# Fitting a nanobody to an acetyltransferase

An oily surface favors burial, while a charged side chain is costly to take out of water unless it finds a partner. This site on an acetyltransferase from Coriobacteriia presents both, with hydrophobic patches on a helical stretch and a loop, and acidic groups on the neighboring strands. All structures and changes in binding described here are computed, not measured.

Target: MAFCVEDIELGDDTSLLAELVACWRASVEATHTFLTPDDIERIAGYVPGAIASVAHLTVCRDESDQVAGFIGVDGAMIEMLFIHPSLRGCGLGPLLLDHAISEHGVTLVDVNEQNEQAVGFYEHCGFEVFDRSATDAMGDPFPILHMHLPRQHEIATD

Starting nanobody: QLQLVESGGGLVQAGGSLRLSCTASGSALRLGWFRQGPGKEREFVAYIRLFFMSIYYADSVKGRFTISRDNAKNTLYLQMNSLKSEDTAVYYCAARGYGSKDWNVWGKGTRVTVSS

The two are predicted to dock like this:
């Protein structure tokens, strides 16, 4: 199966933005079972703006030209990484992450602790937990793991 | 258009506490605090990511400062405890607005002076 990976300048492309929002919604409804529907709708209010505002937006499309996933990066931080649930298990997560690491210098990600599959994914890709927040920034009971990718040129004396 | 208004600065004894407030007139991707001490460059203090709701601190303030947000009031707080003379600075609320890739909205700042 062939997937096209491309860095995108979103601009005023409202059609692509709508596709990315739909991919986000399908993904979180399938993977974030700890969120209520009301939680998802509250977050949905931020999603279009967040996608439009990342420094580097990389989109992956399948052979039918459908959005299969995307990753958004700011500085060294993954702001977002979402894979359409119909295409899980096809290696799209590692594909997008490797692109962000090699092309955009990503070393940091935050993951909801309750999202065990995402935690396992980032650990498998070499990320390590270095800190934990017991709640999110609103004080809601959604613990966050802060993970980093150790740099190869740094001396690991610990 | 997003505007940021800081308040809560003042004079405080070393070891004391102070709470800064920043009221935002709109929405942003990130909200945070920066500071500029006498003769120094502006430096990062703390910020909140609003999409993922996570928090980051500069090493120099970890354990002493707490950033938080009141969503109903659209207000960002910085609780500063165990203040040191090195914390003397003008503190700026800053935002990364939607559609921007940089910290592009800044308040006018609020002055904090920590006396020995």
């Amino acid at each position: 199966m062939a997937f096209c990976v491309e860095d995108i300048e979103l601009g005023d492309d409202t059609s692509l933005l709508a596709e990315l929002v739909a991919c986000w919604r399908a993904s979180v409804e399938a993977t974030h079972t700890f969120l209520t529907p009301d939680d998802i709708e509250r977050i949905a209010g931020y999603v279009p703006g967040a996608i439009a505002s990342v420094a580097h937006l990389t989109v992956c499309r399948d052979e039918s030209d459908q959005v299969a996933g995307f990753i958004g990066v700011d500085g060294a931080m993954i702001e977002m990484l979402f894979i359409h649930p119909s295409l899980r298990g096809c290696g799209l997560g590692p594909l997008l992450l490797d692109h962000a690491i090699s092309e955009h210098g990503v070393t940091l990600v935050d993951v909801n602790e309750q999202n065990e599959q995402a935690v396992g994914f980032y650990e498998h890709c070499g990320f390590e937990v270095f800190d934990r927040s017991a709640t999110d920034a609103m004080g809601d009971p959604f613990p966050i793991l802060h993970m980093h990718l150790p740099r190869q040129h740094e001396i690991a004396t610990d | 258009q997003l505007q940021l208004v800081e308040s809560g600065g003042g004079l405080v004894q070393a070891g004391g506490s102070l709470r800064l407030s920043c009221t935002a007139s709109g929405s942003a991707l990130r909200l945070g605090w920066f500071r500029q001490g006498p003769g120094k460059e502006r430096e990062f203090v703390a910020y909140i990511r609003l999409f993922f709701m996570s928090i980051y601190y500069a090493d120099s303030v970890k354990g002493r400062f707490t950033i938080s947000r009141d969503n109903a009031k659209n207000t960002l707080y910085l609780q500063m405890n165990s203040l040191k003379s090195e914390d003397t600075a003008v503190y700026y609320c800053a935002a990364r607005g939607y559609g921007s890739k940089d910290w592009n909205v800044w308040g006018k700042g609020t002055r904090v002076t920590v006396s020995s």

Residues are numbered sequentially along each chain, not by an antibody scheme. Each design makes replacements in the parent, the best nanobody so far, and is compared with it.

## 1. L29->V and L50->M

Binder L29 rests against target A50 and S53, while L50 has no lasting contact. The design is a better predicted binder and becomes the parent. V29 keeps target S53, M50 reaches target Y46, and binder R69 gains a backbone hydrogen bond to target A137. Flexible methionine may suit the aromatic surface, though either replacement could be responsible.

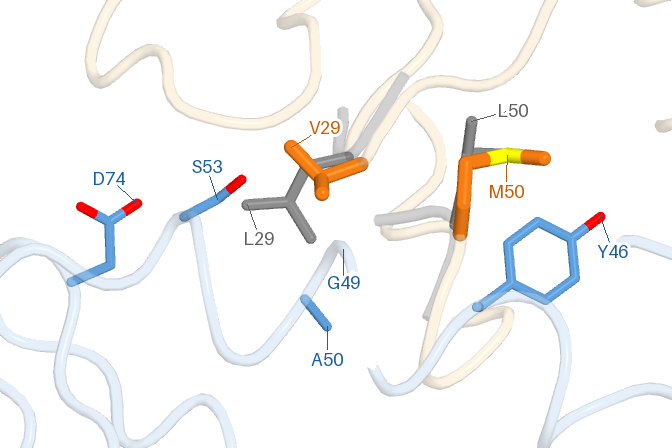
L29->V and L50->M near target Y46, A50 and S53, with old side chains gray, new ones orange and target residues blue. Here and below, any dashes link polar atoms that lie close in one sampled model; only those that persist from model to model count as bonds in the text.

## 2. A28->F and I48->V

Binder A28 grazes target Y46, and I48 lies against target A137. The pair scores below the parent and is dropped. Both new residues keep the same partners, so their contacts do not explain the decline.

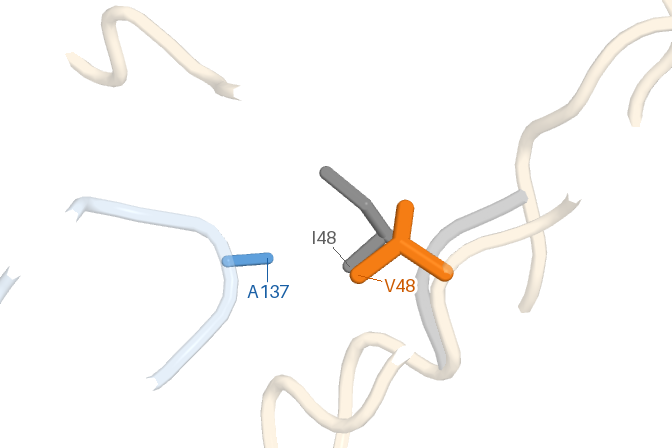
I48->V beside target A137.

## 3. S54->G and Y98->F

Binder S54 hydrogen-bonds to target D110 and touches I144, while Y98 covers target G49. The change is computed to be unfavorable. F98 still covers G49, but glycine has no hydroxyl to offer D110, a plausible source of the loss.

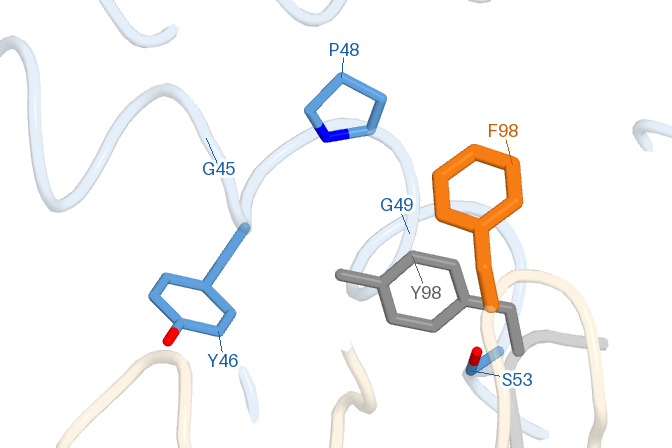
Y98->F with target Y46, G49 and S53.

## 4. M53->I and I55->Y

Binder M53 touches target Y46 and the D136–M138 loop, bonding backbone to backbone with A137, which binder I55 also touches. The pair is predicted to be severely damaging. I53 holds the loop but loses Y46, Y55 adds target S133, and binder R69 loses its backbone bond. Branching at 53 or bulk at 55 may disturb the fit.

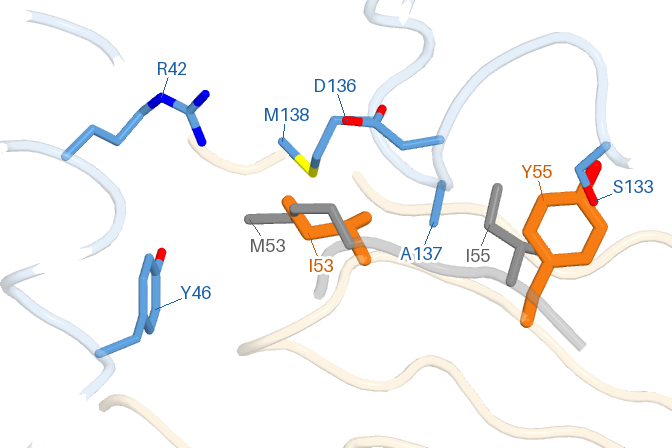
M53->I and I55->Y near target Y46, S133 and A137.

## 5. R30->H and M53->W

Binder R30 forms salt bridges with target D74 and E79, and M53 spans target Y46 and the loop. The design scores far below the parent, and its placement on the target is uncertain. Histidine, shorter and mostly uncharged, probably cannot stand in for arginine, and tryptophan may be too large.

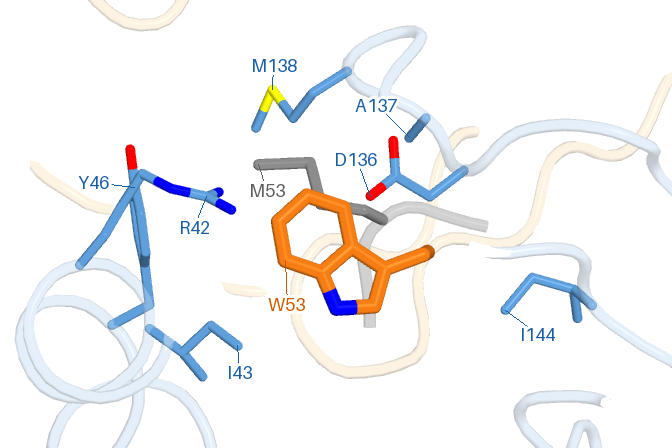
M53->W among target Y46, D136, A137 and M138.

## 6. A28->K and G97->D

Binder A28 and G97 only brush target Y46 and S53, respectively. This is a much poorer predicted binder, with no reliable arrangement to inspect. The new charges may be awkward at the rim, or the binder's loop may need glycine's flexibility.

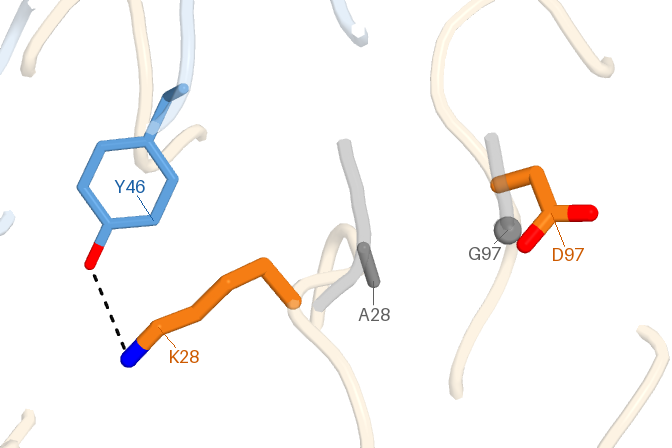
A28->K and G97->D with target Y46.

## 7. R49->N and G97->T

Binder R49 pairs with target E79 and D110, bonds to the E79 backbone and leans on M77. Binder G97 skims target S53. The result is computed to be strongly unfavorable. The nanobody sits differently, with N49 hydrogen-bonding to target S53 and D74 and T97 finding no regular partner. Losing arginine's salt bridges may release the original orientation.

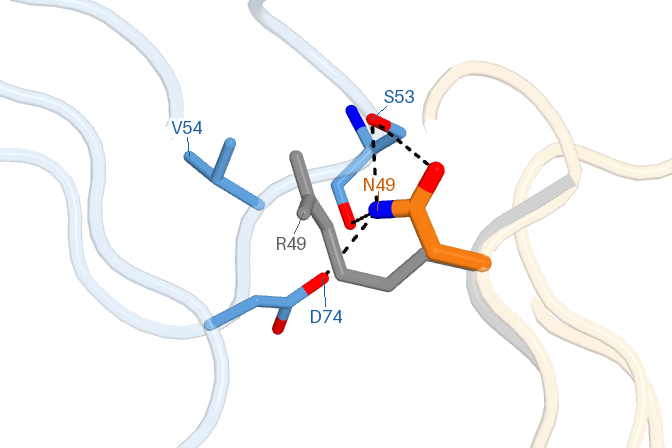
R49->N near target S53, V54 and D74, with the parent laid onto the new pose.

## 8. F52->N and M53->L

Binder F52 lies across target D110, V111, N112 and I144, while M53 meets target Y46 and the loop. The pair is predicted to be deleterious. N52 only grazes I144, and L53 keeps the loop but loses Y46. Reduced nonpolar packing is a likely cause.

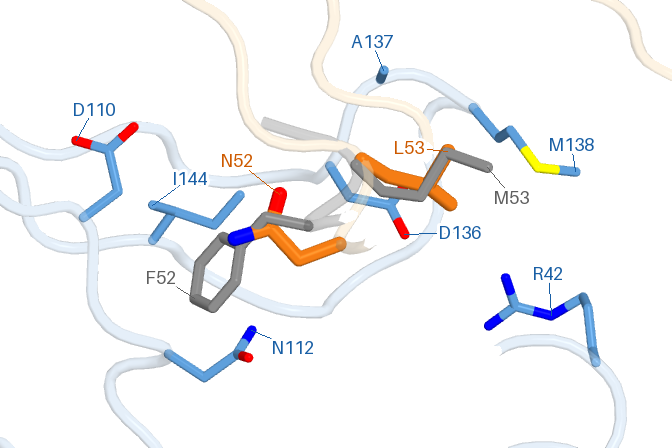
F52->N and M53->L near target D110, A137 and I144.

## 9. F51->E and R96->T

Binder F51 nestles among target I43, Y46, V47, A50 and F82. Binder R96 pairs with target D74 and bonds to the S53 backbone. The design scores far below the parent, and no dependable complex emerges. Burying a carboxylate in an oily pocket should be costly, as should removing a salt bridge.

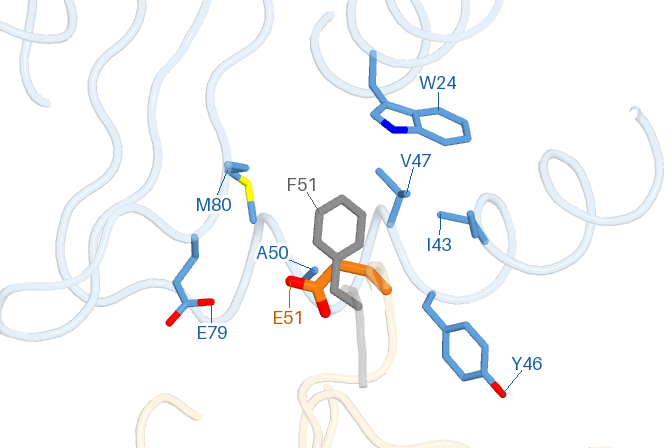
F51->E among target I43, Y46, V47 and A50.

## 10. F51->K and G99->L

Binder F51 fills that pocket, and the G99 backbone bonds to target S53. These replacements are predicted to be highly damaging, leaving the binding geometry unresolved. The pocket may reject either charge, although leucine could also distort the binder's loop.

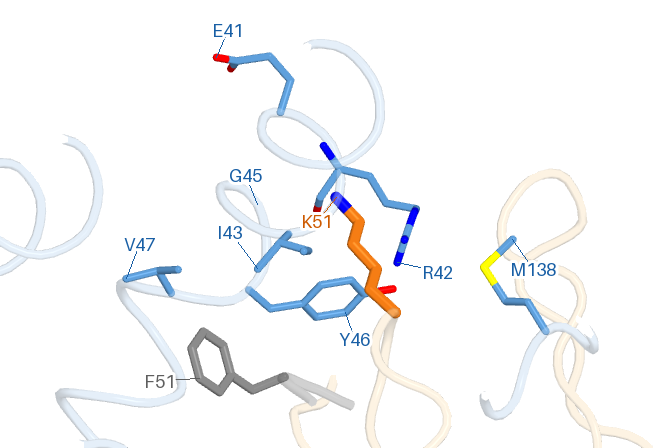
F51->K near target I43, Y46 and V47, with the variant laid onto the parent's pose.

## 11. A28->F and Y98->Q

Binder A28 lightly touches target Y46, and Y98 rests on target G49. The result is a far poorer predicted binder. F28 has no lasting contact, while Q98 meets target S53 and the A52 backbone. Binder S54 loses target I144 and R69 its bond to target A137, suggesting that the fit suffers elsewhere.

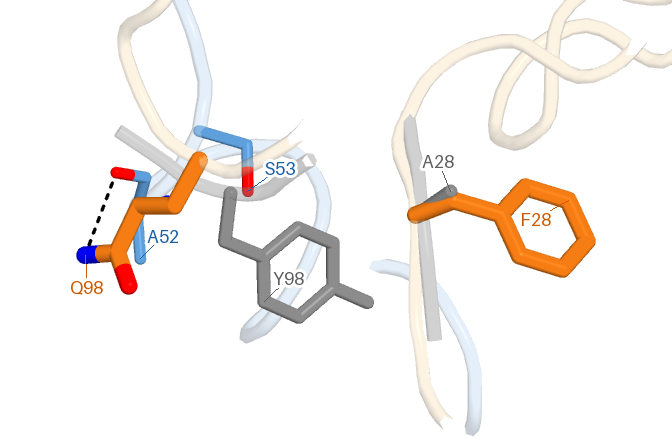
A28->F and Y98->Q with target A52 and S53, the parent laid onto the new pose.

## 12. F51->L and M53->G

Binder F51 occupies the oily pocket, and M53 lies between target Y46 and the loop. The design scores below the parent. L51 retains target Y46, V47 and A50, whereas G53 keeps only the backbone bond to target A137. That bond probably cannot make up for methionine's packing.

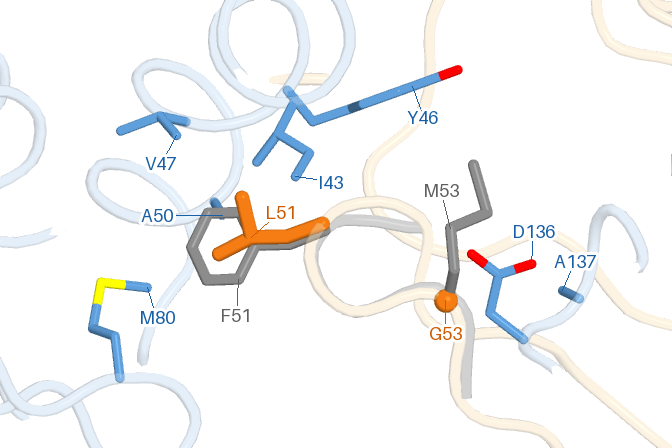
F51->L and M53->G near target Y46, V47, A50 and A137.

## 13. R49->N and F51->L

Binder R49 bridges target E79 and D110, and F51 sits in the pocket around target V47. The combination is predicted to be strongly deleterious, and the nanobody cannot be placed with confidence. Both designs with R49->N fare badly, pointing toward the lost arginine without isolating it.

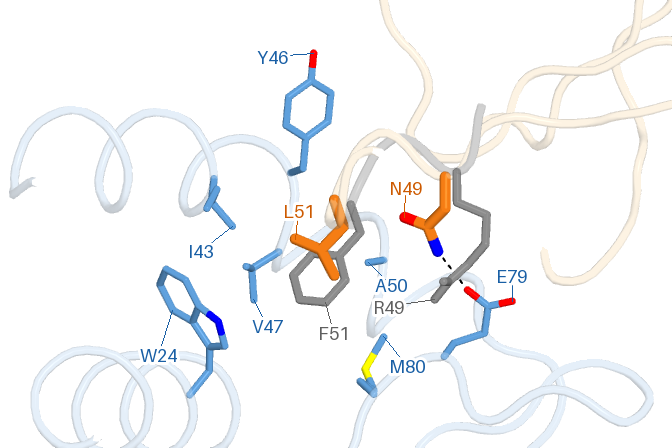
R49->N and F51->L near target Y46, V47 and E79.

## 14. F51->L and Y98->D

Binder F51 contacts the pocket, including target I43 and F82, and Y98 touches target G49. The pair is computed to be favorable and is carried forward. L51 rests on target Y46 and V47, and D98 stays on G49. Binder V29 gains target G49 and A50, and the binder's S100 backbone bonds to target S53, although binder F52 loosens. Since F51->L also appears in poorer designs, the gain may depend on D98 and closer seating against the helix.

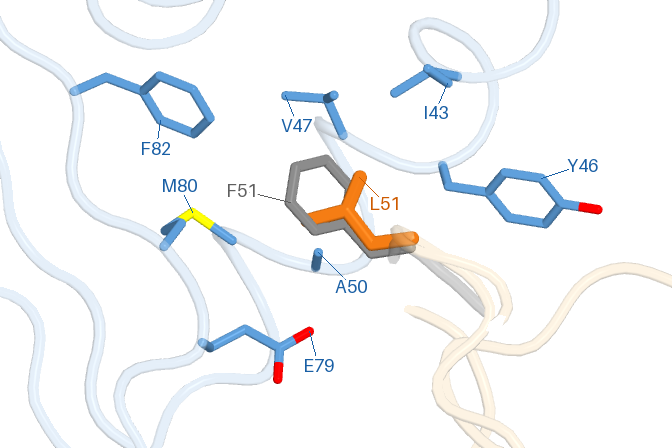
F51->L among target I43, Y46, V47 and F82.

## 15. F52->L and I55->M

Binder F52 now only skims target E79, N112, D136 and I144, while I55 touches target A137. The change is predicted to be advantageous, giving a new parent. L52 settles against target D110 and I144, M55 reaches target D136 as well as A137, and binder L51 gains target M80. These nonpolar side chains may follow the surface more closely.

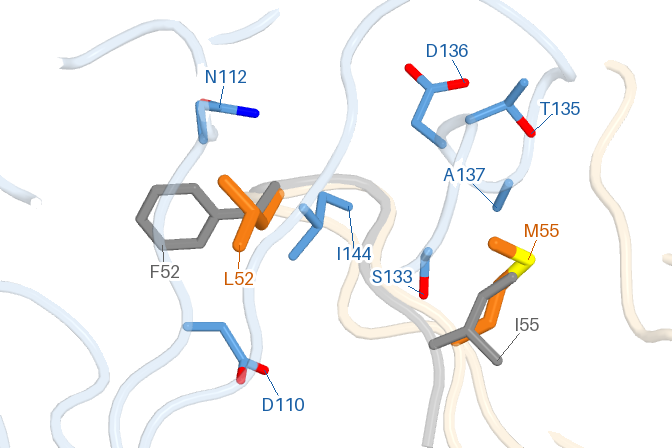
F52->L and I55->M near target D110, D136, A137 and I144.

## 16. A28->T and L52->N

Binder A28 brushes target Y46, and L52 presses against target D110 and I144. The design scores below the parent and is set aside. T28 remains peripheral, and N52 makes only glancing contacts. As in design 8, asparagine seems a poor substitute for a hydrophobic side chain here.

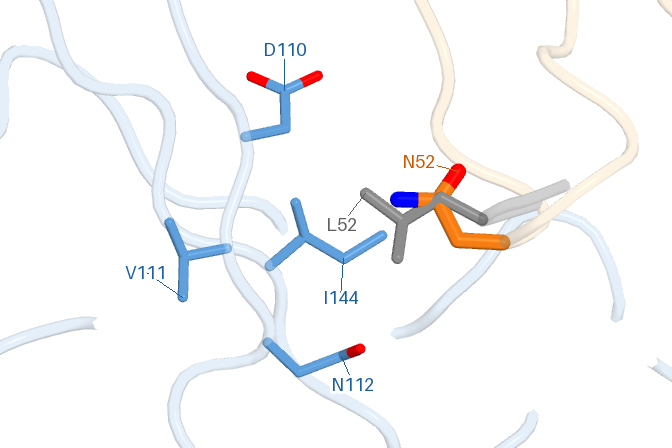
L52->N beside target D110, V111, N112 and I144.

## What this target wants

Design 15 is the best overall, carrying L29->V, L50->M, F51->L, F52->L, I55->M and Y98->D. It is a far better predicted binder than the start, with a confidently modelled interface.

Final nanobody: QLQLVESGGGLVQAGGSLRLSCTASGSAVRLGWFRQGPGKEREFVAYIRMLLMSMYYADSVKGRFTISRDNAKNTLYLQMNSLKSEDTAVYYCAARGDGSKDWNVWGKGTRVTVSS

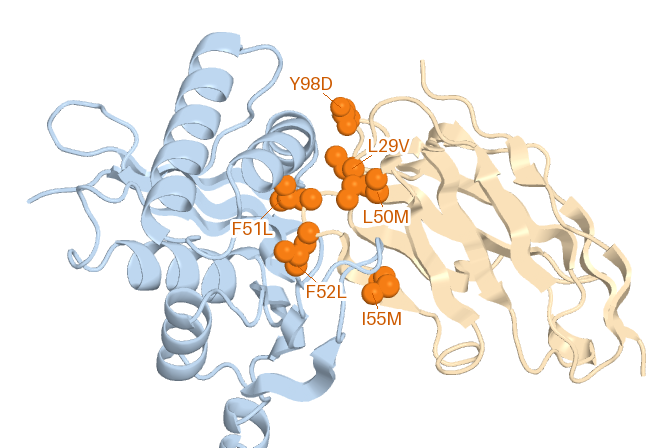
The final complex, with the target pale blue, the binder pale orange and side chains that differ from the start as orange spheres.

The predictions favor arginines at binder positions 30, 49 and 96, facing the target's acidic D74, E79 and D110, with binder Y56 also hydrogen-bonding to D110. Beside them, they favor medium-sized hydrophobic side chains: M50 and L51 against the target helix around Y46, L52 on target I144, and M53 and M55 along the target loop. Backbone hydrogen bonds from binder M53 and R69 to target A137, and from binder G99 to target S53, support this packing. Valine fits at binder position 29, and 98 need not be aromatic.

The predictions disfavor designs that remove those arginines, put a charge at 51 or asparagine at 52, or replace binder M53, G97 or G99. No design altering binder A28 improves on its parent. Because replacements always come in pairs, these preferences for individual positions remain inferences.